# Designing a minibinder against a Planctomycetia DUF4251 domain-containing protein

The target is a DUF4251 domain-containing protein from Planctomycetia.

Target sequence: MPRALSVVLLVIVSFGQLAAQDGESNALDLRTRKAIQVFVKDAMEIAIEYEQNGDLQKAKNMYEQIHRLDSRIAGVDQKIEDLNEKLVAANQQVHMLDTSKGWMPIGMAYQGRDFRVLTAGSYNMTLAEEPSAKGFDHGDVKKNGMNPEFPLGALIGVYFTNKKPGKPFLIGKEASLKPEKNSVLYLKINVPPSIVCEGIINVGTSGWFNLPPNSAPK

Starting binder sequence: GPRLVRQELQPDGTLEIDYLILLEDAVTDFAAEVAFDRARAAAREVGGPLILTFTVAYEEDYRRRQ

Co-folded model of the target and the binder:
Amino acid sequence: MPRALSVVLLVIVSFGQLAAQDGESNALDLRTRKAIQVFVKDAMEIAIEYEQNGDLQKAKNMYEQIHRLDSRIAGVDQKIEDLNEKLVAANQQVHMLDTSKGWMPIGMAYQGRDFRVLTAGSYNMTLAEEPSAKGFDHGDVKKNGMNPEFPLGALIGVYFTNKKPGKPFLIGKEASLKPEKNSVLYLKINVPPSIVCEGIINVGTSGWFNLPPNSAPK
Amino acid sequence: GPRLVRQELQPDGTLEIDYLILLEDAVTDFAAEVAFDRARAAAREVGGPLILTFTVAYEEDYRRRQ
Repeated sequence: MPRALSVVLLVIVSFGQLAAQDGESNALDLRTRKAIQVFVKDAMEIAIEYEQNGDLQKAKNMYEQIHRLDSRIAGVDQKIEDLNEKLVAANQQVHMLDTSKGWMPIGMAYQGRDFRVLTAGSYNMTLAEEPSAKGFDHGDVKKNGMNPEFPLGALIGVYFTNKKPGKPFLIGKEASLKPEKNSVLYLKINVPPSIVCEGIINVGTSGWFNLPPNSAPK
Repeated sequence: GPRLVRQELQPDGTLEIDYLILLEDAVTDFAAEVAFDRARAAAREVGGPLILTFTVAYEEDYRRRQ
């Protein structure tokens, strides 16, 4: 009887230790879930406060952190999307274009997404001609190394996709644009080599253009 | 169209002509070629070199400079 009692006691202790180990892990898992839930609740309140204060980028960043912790929380995906749309609508940048240069890269344009270009400022175009050397006989300026589809001195654009230029298009003072592919927008003044441009103009861009990676389309 | 701002015959016989082009819309003014033809005709009458300058500006920016 003493050896049989010793075996039963050992078995009981072994089962108790195994059950206690499983119980401790289950309790730690529950504590972890509760800690995350508390953080998410507090982070949601902070995100709302950023949004109310007009700091839309910090609000979006907070909702993204919440989403990484728990992707199932109702409304977080919609808030991220809504905030991104507001940030894109408020996206405005100014680029300085040197009119004396050729094609200048401005930024990334996104397939199927609208952006706008608006120009401001002034520049000079100068033509110097000698009466016998330059042929005062006709106005061939447009035929001599400029794109004849567009007016002399117009701002024109082209998309570079996979390091290859597309067909040029008119910008002028302003344009609303929607590229067919992800591309880099290049701009220049439409002039032949015989005309010297001087001046820097301001090119404003807005909308789906030159966005940070976390705001750009997938 | 382009507006004549200055026309001046220099002592060396060079005719200097300045025009203003105002860009109000995305649609561009094609009248620059007419201004070229007029400037060339004036230089032909004088018989000397031509320096033709266009200031290209948006109306708001030009008025701010005045």

All structures and binding effects described here are computed predictions, and none is an experimental measurement.

## Helix 2 and the start of strand 3

Trial 1 combines D37L and R40Y in binder helix 2, and the variant is predicted to bind less strongly than the start. Position 37 has no lasting target contact either way. Y40 still lies against target F136 but lacks the arginine's salt bridge to target E129. Losing that polar link is a plausible cause, though D37L may contribute. The start remains the working design.

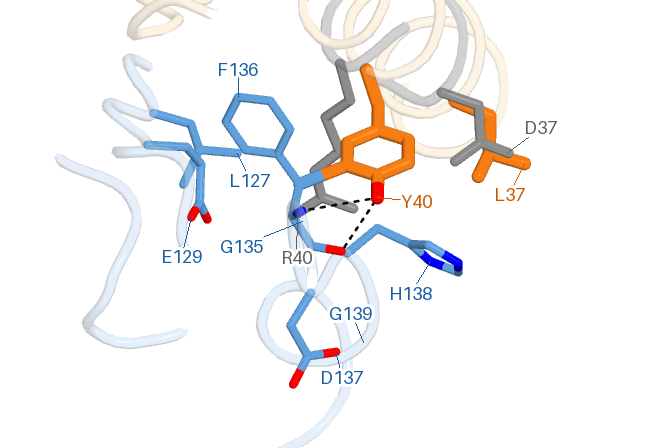
R40Y and D37L near target L127, E129 and F136, with old side chains gray, new ones orange and target residues blue. Here and below, any dashes link polar atoms that lie close in one sampled model; the discussion ignores those that don't recur across predictions.

In trial 2, D25R and E33F are predicted to give a poorer binder than the working design. F33, in helix 2, keeps the contact with target K142 and adds V141, while position 25, in helix 1, stays out of the interface. Removing a negative charge beside a lysine may outweigh the added hydrophobic contact, but the two mutations cannot be separated.

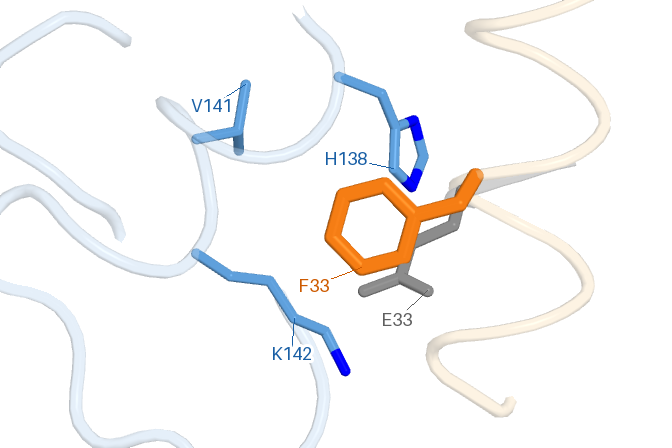
E33F beside target H138, V141 and K142.

Trial 3 brings P49Y and L50M, which make the design a far poorer binder in the prediction. Y49, just before strand 3, spreads from target E130 onto A128 and E129. M50 retains the backbone hydrogen bond to E129, but both it and binder R40 lose target F136, and binder Y58 loses its hydrogen bond to target T119. The pair seems to shift the fit, and new contacts from binder A32 to target L152 and binder F36 to target F136 do not compensate.

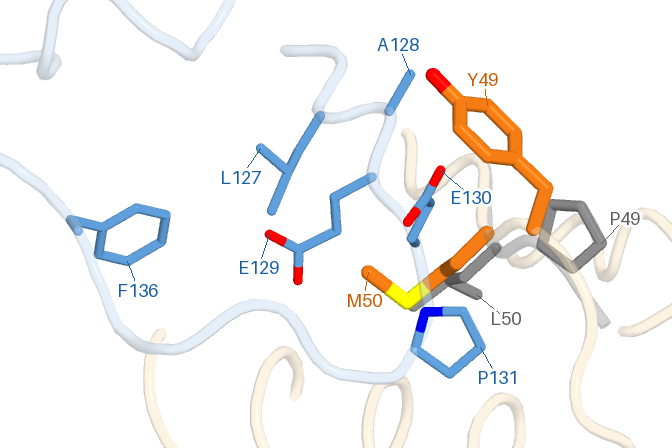
L50M and P49Y with target L127 through P131 and F136.

## Helix 1 and its neighbors

The L23W and E33Y variant of trial 4 is expected to bind about as strongly as the working design and is set aside. In helix 1, L23 only grazes target K173, whereas W23 rests against K173 and Y123 and hydrogen-bonds to the G121 backbone. Y33 trades target K142 for L152. Losses elsewhere may cancel any gain: binder V56 leaves target M125, and binder Y58 and D61 lose hydrogen bonds to target T119 and G121, respectively.

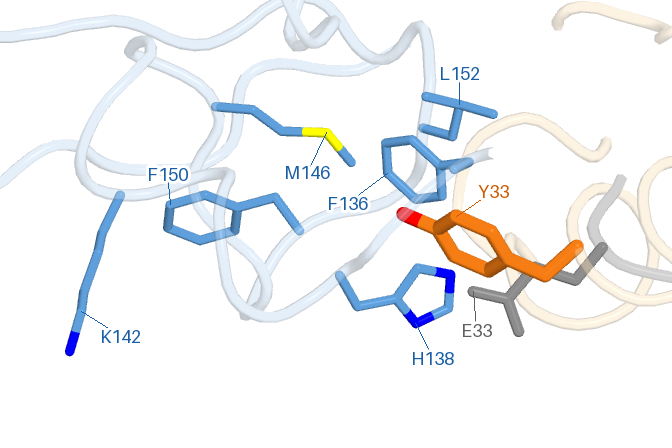
E33Y among target K142, M146, F150 and L152.

Against the working design, A26V in trial 5 is predicted to give a better binder. The helix 1 alanine has no steady contact, but valine reaches target G153 and A154, small residues that plausibly leave room for its branched, nonpolar side chain. Binder L23 and E24 also settle against target K173, E24 with a salt bridge. This closer fit appears to outweigh what binder T53 and V56 lose along target N124 to T126. A26V is carried forward.

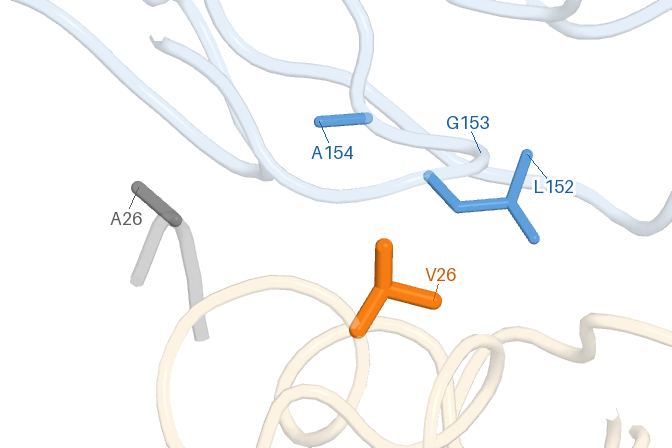
A26V near target L152, G153 and A154, with the old binder laid onto the new pose.

## Strand 3 and the binder's loops

In trial 6, F54M and Y58D together make the working design a better binder by prediction. M54, in strand 3, preserves the phenylalanine's packing and backbone hydrogen bond with target M125. In the following loop, D58 keeps the tyrosine's contacts with target A120 and G121 and adds a hydrogen bond to the G121 backbone. That bond may explain the gain, although neither mutation is tested alone. Both join the working design.

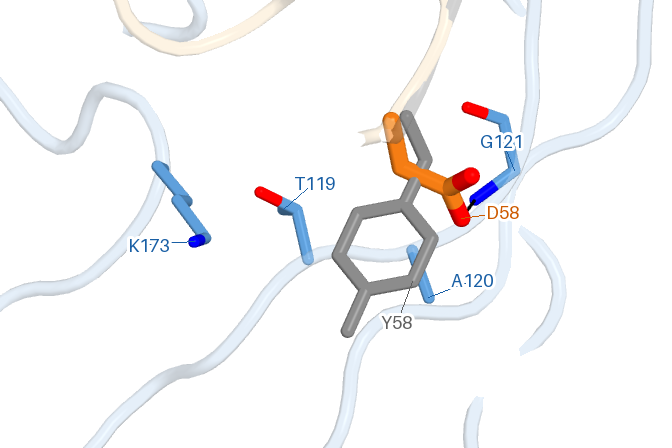
Y58D beside target T119, A120, G121 and K173.

The T55F variant of trial 7 is predicted to bind about as strongly as the working design. On strand 3, the threonine's hydrogen bond to target N124 gives way to a ring lying against the same residue. The exchange appears even, and T55 stays.

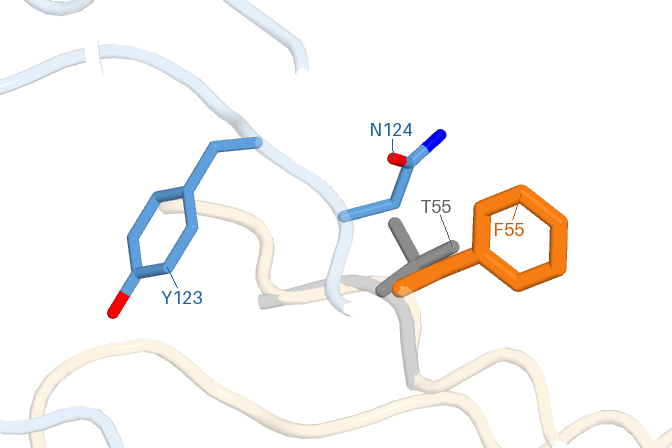
T55F next to target Y123 and N124.

Trial 8 pairs F30Q with L52H, which are predicted to leave binding essentially unchanged and are not kept. Q30, in the loop after helix 1, still meets target P151. H52 keeps the hydrogen bond to target L127, which runs between backbones and needs no particular side chain. Binder E33 and T53 gain contacts, while binder F36 loses target L152.

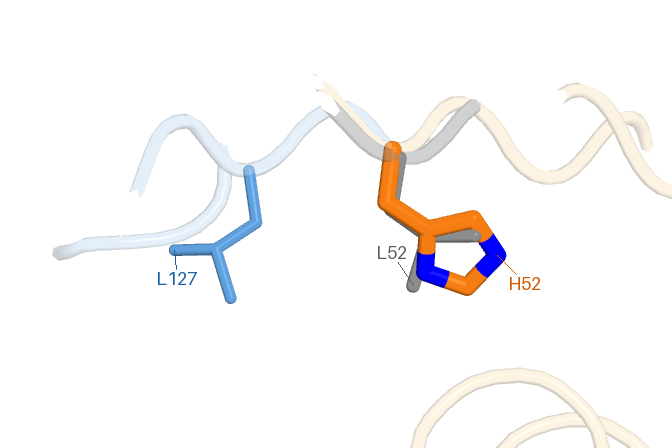
L52H opposite target L127.

Relative to the working design, F30N in trial 9 yields an equivalent binder in the model. The smaller, polar asparagine only brushes target P151 and L152, and binder E33 loses its hydrogen bond to the L152 backbone. F30 is retained, but its ring's contact with P151 apparently contributes little.

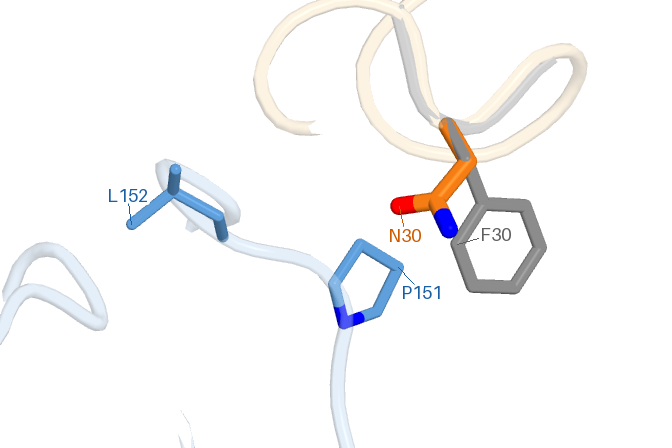
F30N near target P151 and L152.

In trial 10, the R40Y and T53R variant is expected to bind about as strongly as the working design and is not adopted. Y40 replaces the salt bridge to target E129 with a hydrogen bond and also lies against L127 and F136. Position 53 only skims the target strand with either residue. The tyrosine of trial 1 has no such bond, which suggests that a polar link to E129 matters, though the accompanying mutations differ too.

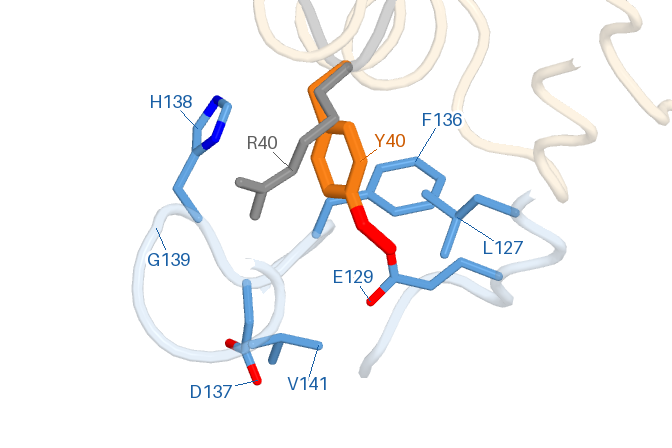
R40Y among target L127, E129, F136 and V141.

P49I, in trial 11, is predicted to leave the binder much as it is. Isoleucine keeps the proline's contact with target E130 and gives up P131, so that contact seems dispensable. P49 remains.

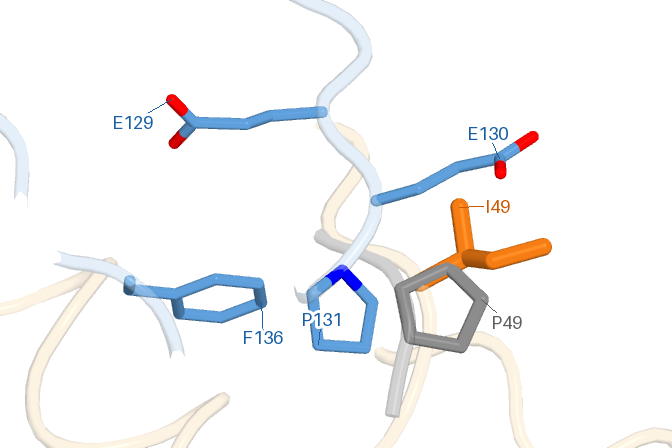
P49I beside target E129, E130, P131 and F136.

In trial 12, T53M makes a binder modelled as equivalent to the working design. The longer methionine rests on target N124, which threonine scarcely reaches. The added contact brings no evident benefit and is not carried forward.

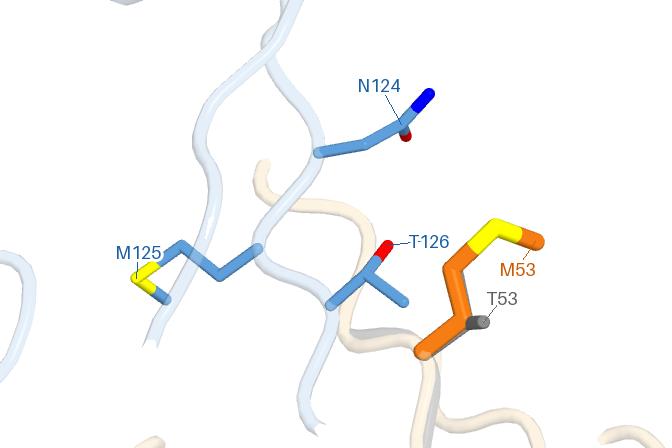
T53M across from target N124, M125 and T126.

The L52G and D61G variant of trial 13 is computed to bind about as strongly as the working design, which stands. Even glycine preserves the backbone bond to target L127. In helix 3, G61 loses the hydrogen bond to target S122, but binder R65 forms one, perhaps compensating. Binder E33 loses its salt bridge to target K142, binder F36 moves from target V141 to M125, and binder T53 bonds to target T126.

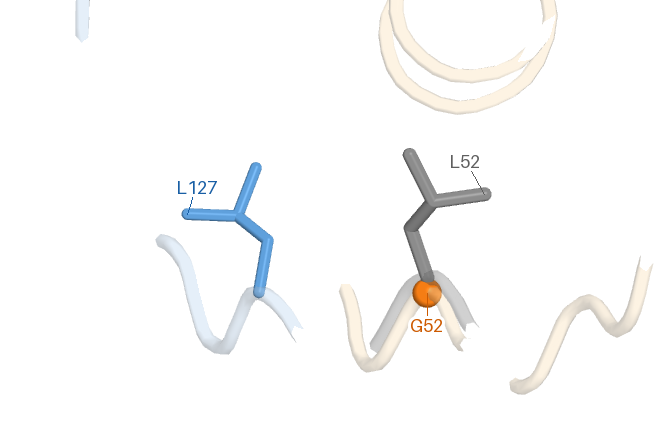
L52G opposite target L127.

## The helix 2 face around target L152

Trial 14 introduces A32M and P49D, which are predicted to give a poorer binder than the working design. M32 extends from target L152 to Y123, M125 and G153, while D49 puts a negative charge close to target E130. Repulsion between the carboxylates is a likely cause, but crowding by the methionine cannot be excluded. Neither is kept.

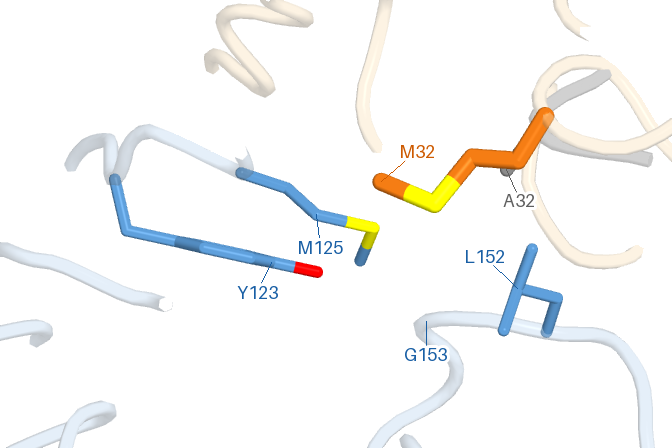
A32M among target Y123, M125, L152 and G153.

Relative to the working design, E33D and D61E in trial 15 make an equivalent binder by prediction. The shorter D33 still holds target L152 and moves its salt bridge from K142 to K143. E61 loses the hydrogen bond to target S122, while binder F36 and R44 gain target K142 and F136, respectively. The adjacent lysines seem to accommodate either acid length, and the working design is unchanged.

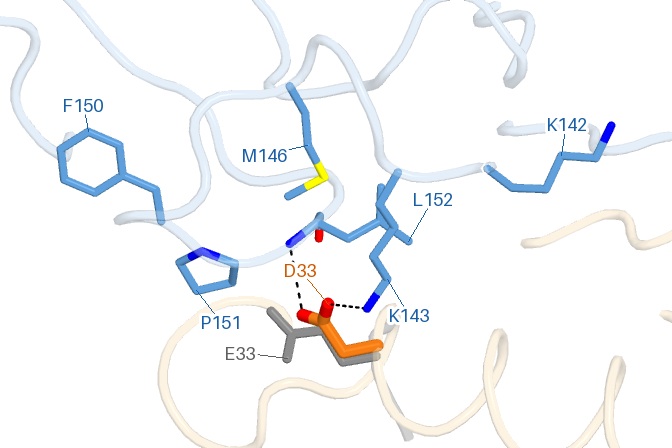
E33D near target K142, K143, P151 and L152.

## The strand pairing toward target G121

In trial 16, the I51R and M54L variant is predicted to bind about as strongly as the working design and is set aside. Position 51 stays at the fringe of the interface. L54 keeps both the backbone bond and the packing with target M125, suggesting that several nonpolar side chains suit this methionine.

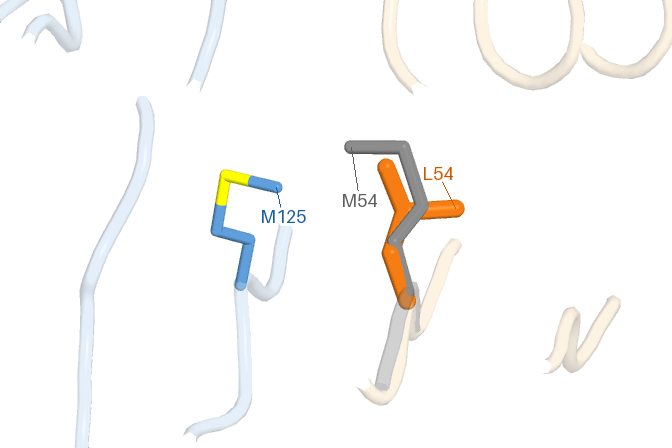
M54L against target M125.

D58T, in trial 17, is predicted to leave binding about the same, so D58 stays. Threonine no longer packs against target G121 but keeps the hydrogen bonds to it and the contact with A120, which may be why either short polar residue serves. Binder R65 takes over from D61 in bonding to target S122, and binder F36 loses target L152.

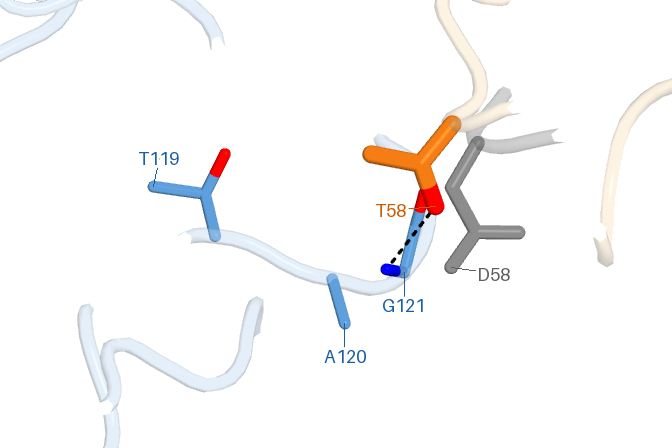
D58T beside target T119, A120 and G121.

## The interface as a whole

The best design in the series carries A26V, F54M and Y58D. It ranks far above the start in predicted binding, and its interface is modelled with confidence.

Final binder sequence: GPRLVRQELQPDGTLEIDYLILLEDVVTDFAAEVAFDRARAAAREVGGPLILTMTVADEEDYRRRQ

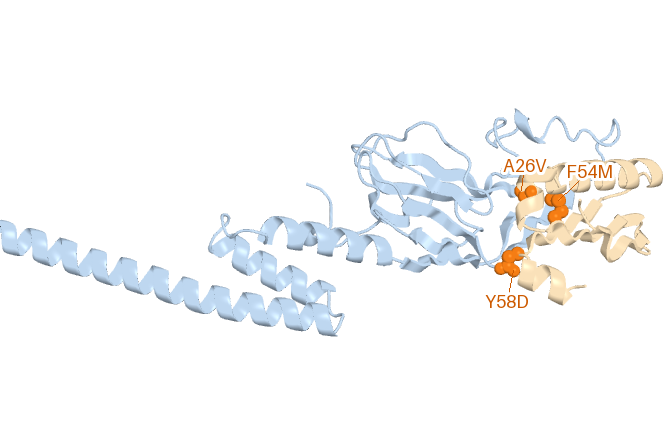
The final complex, with the target pale blue, the binder pale orange and the side chains changed by A26V, F54M and Y58D as orange spheres.

The predictions favor a binder strand that pairs with the target's backbone, with binder positions 50, 52, 54 and 56 bonded to target E129, L127, M125 and Y123. Side chains at 52, 53 and 55 tolerate substitution, while nonpolar residues at 54 and 56 cover target M125 and Y123. At 58, the models favor a short polar residue that can bond to target G121, although its gain is seen only alongside F54M.

Beside the strand, the clearest preference is for a compact hydrophobic residue such as valine at binder position 26, against target G153 and A154, with binder L23 and E24 meeting target K173. In helix 2, the favored design has F36 on target L127, V141 and L152, an acid at 33 near the target lysines, and a residue at 40 that makes a polar link to target E129.

The predictions argue most strongly against P49Y with L50M, and also against A32M with P49D, D25R with E33F, and D37L with R40Y. Because these are pairs, the lessons are inferences: avoid a bulky aromatic or an acid beside target E130, and do not count on extra packing alone to improve predicted binding.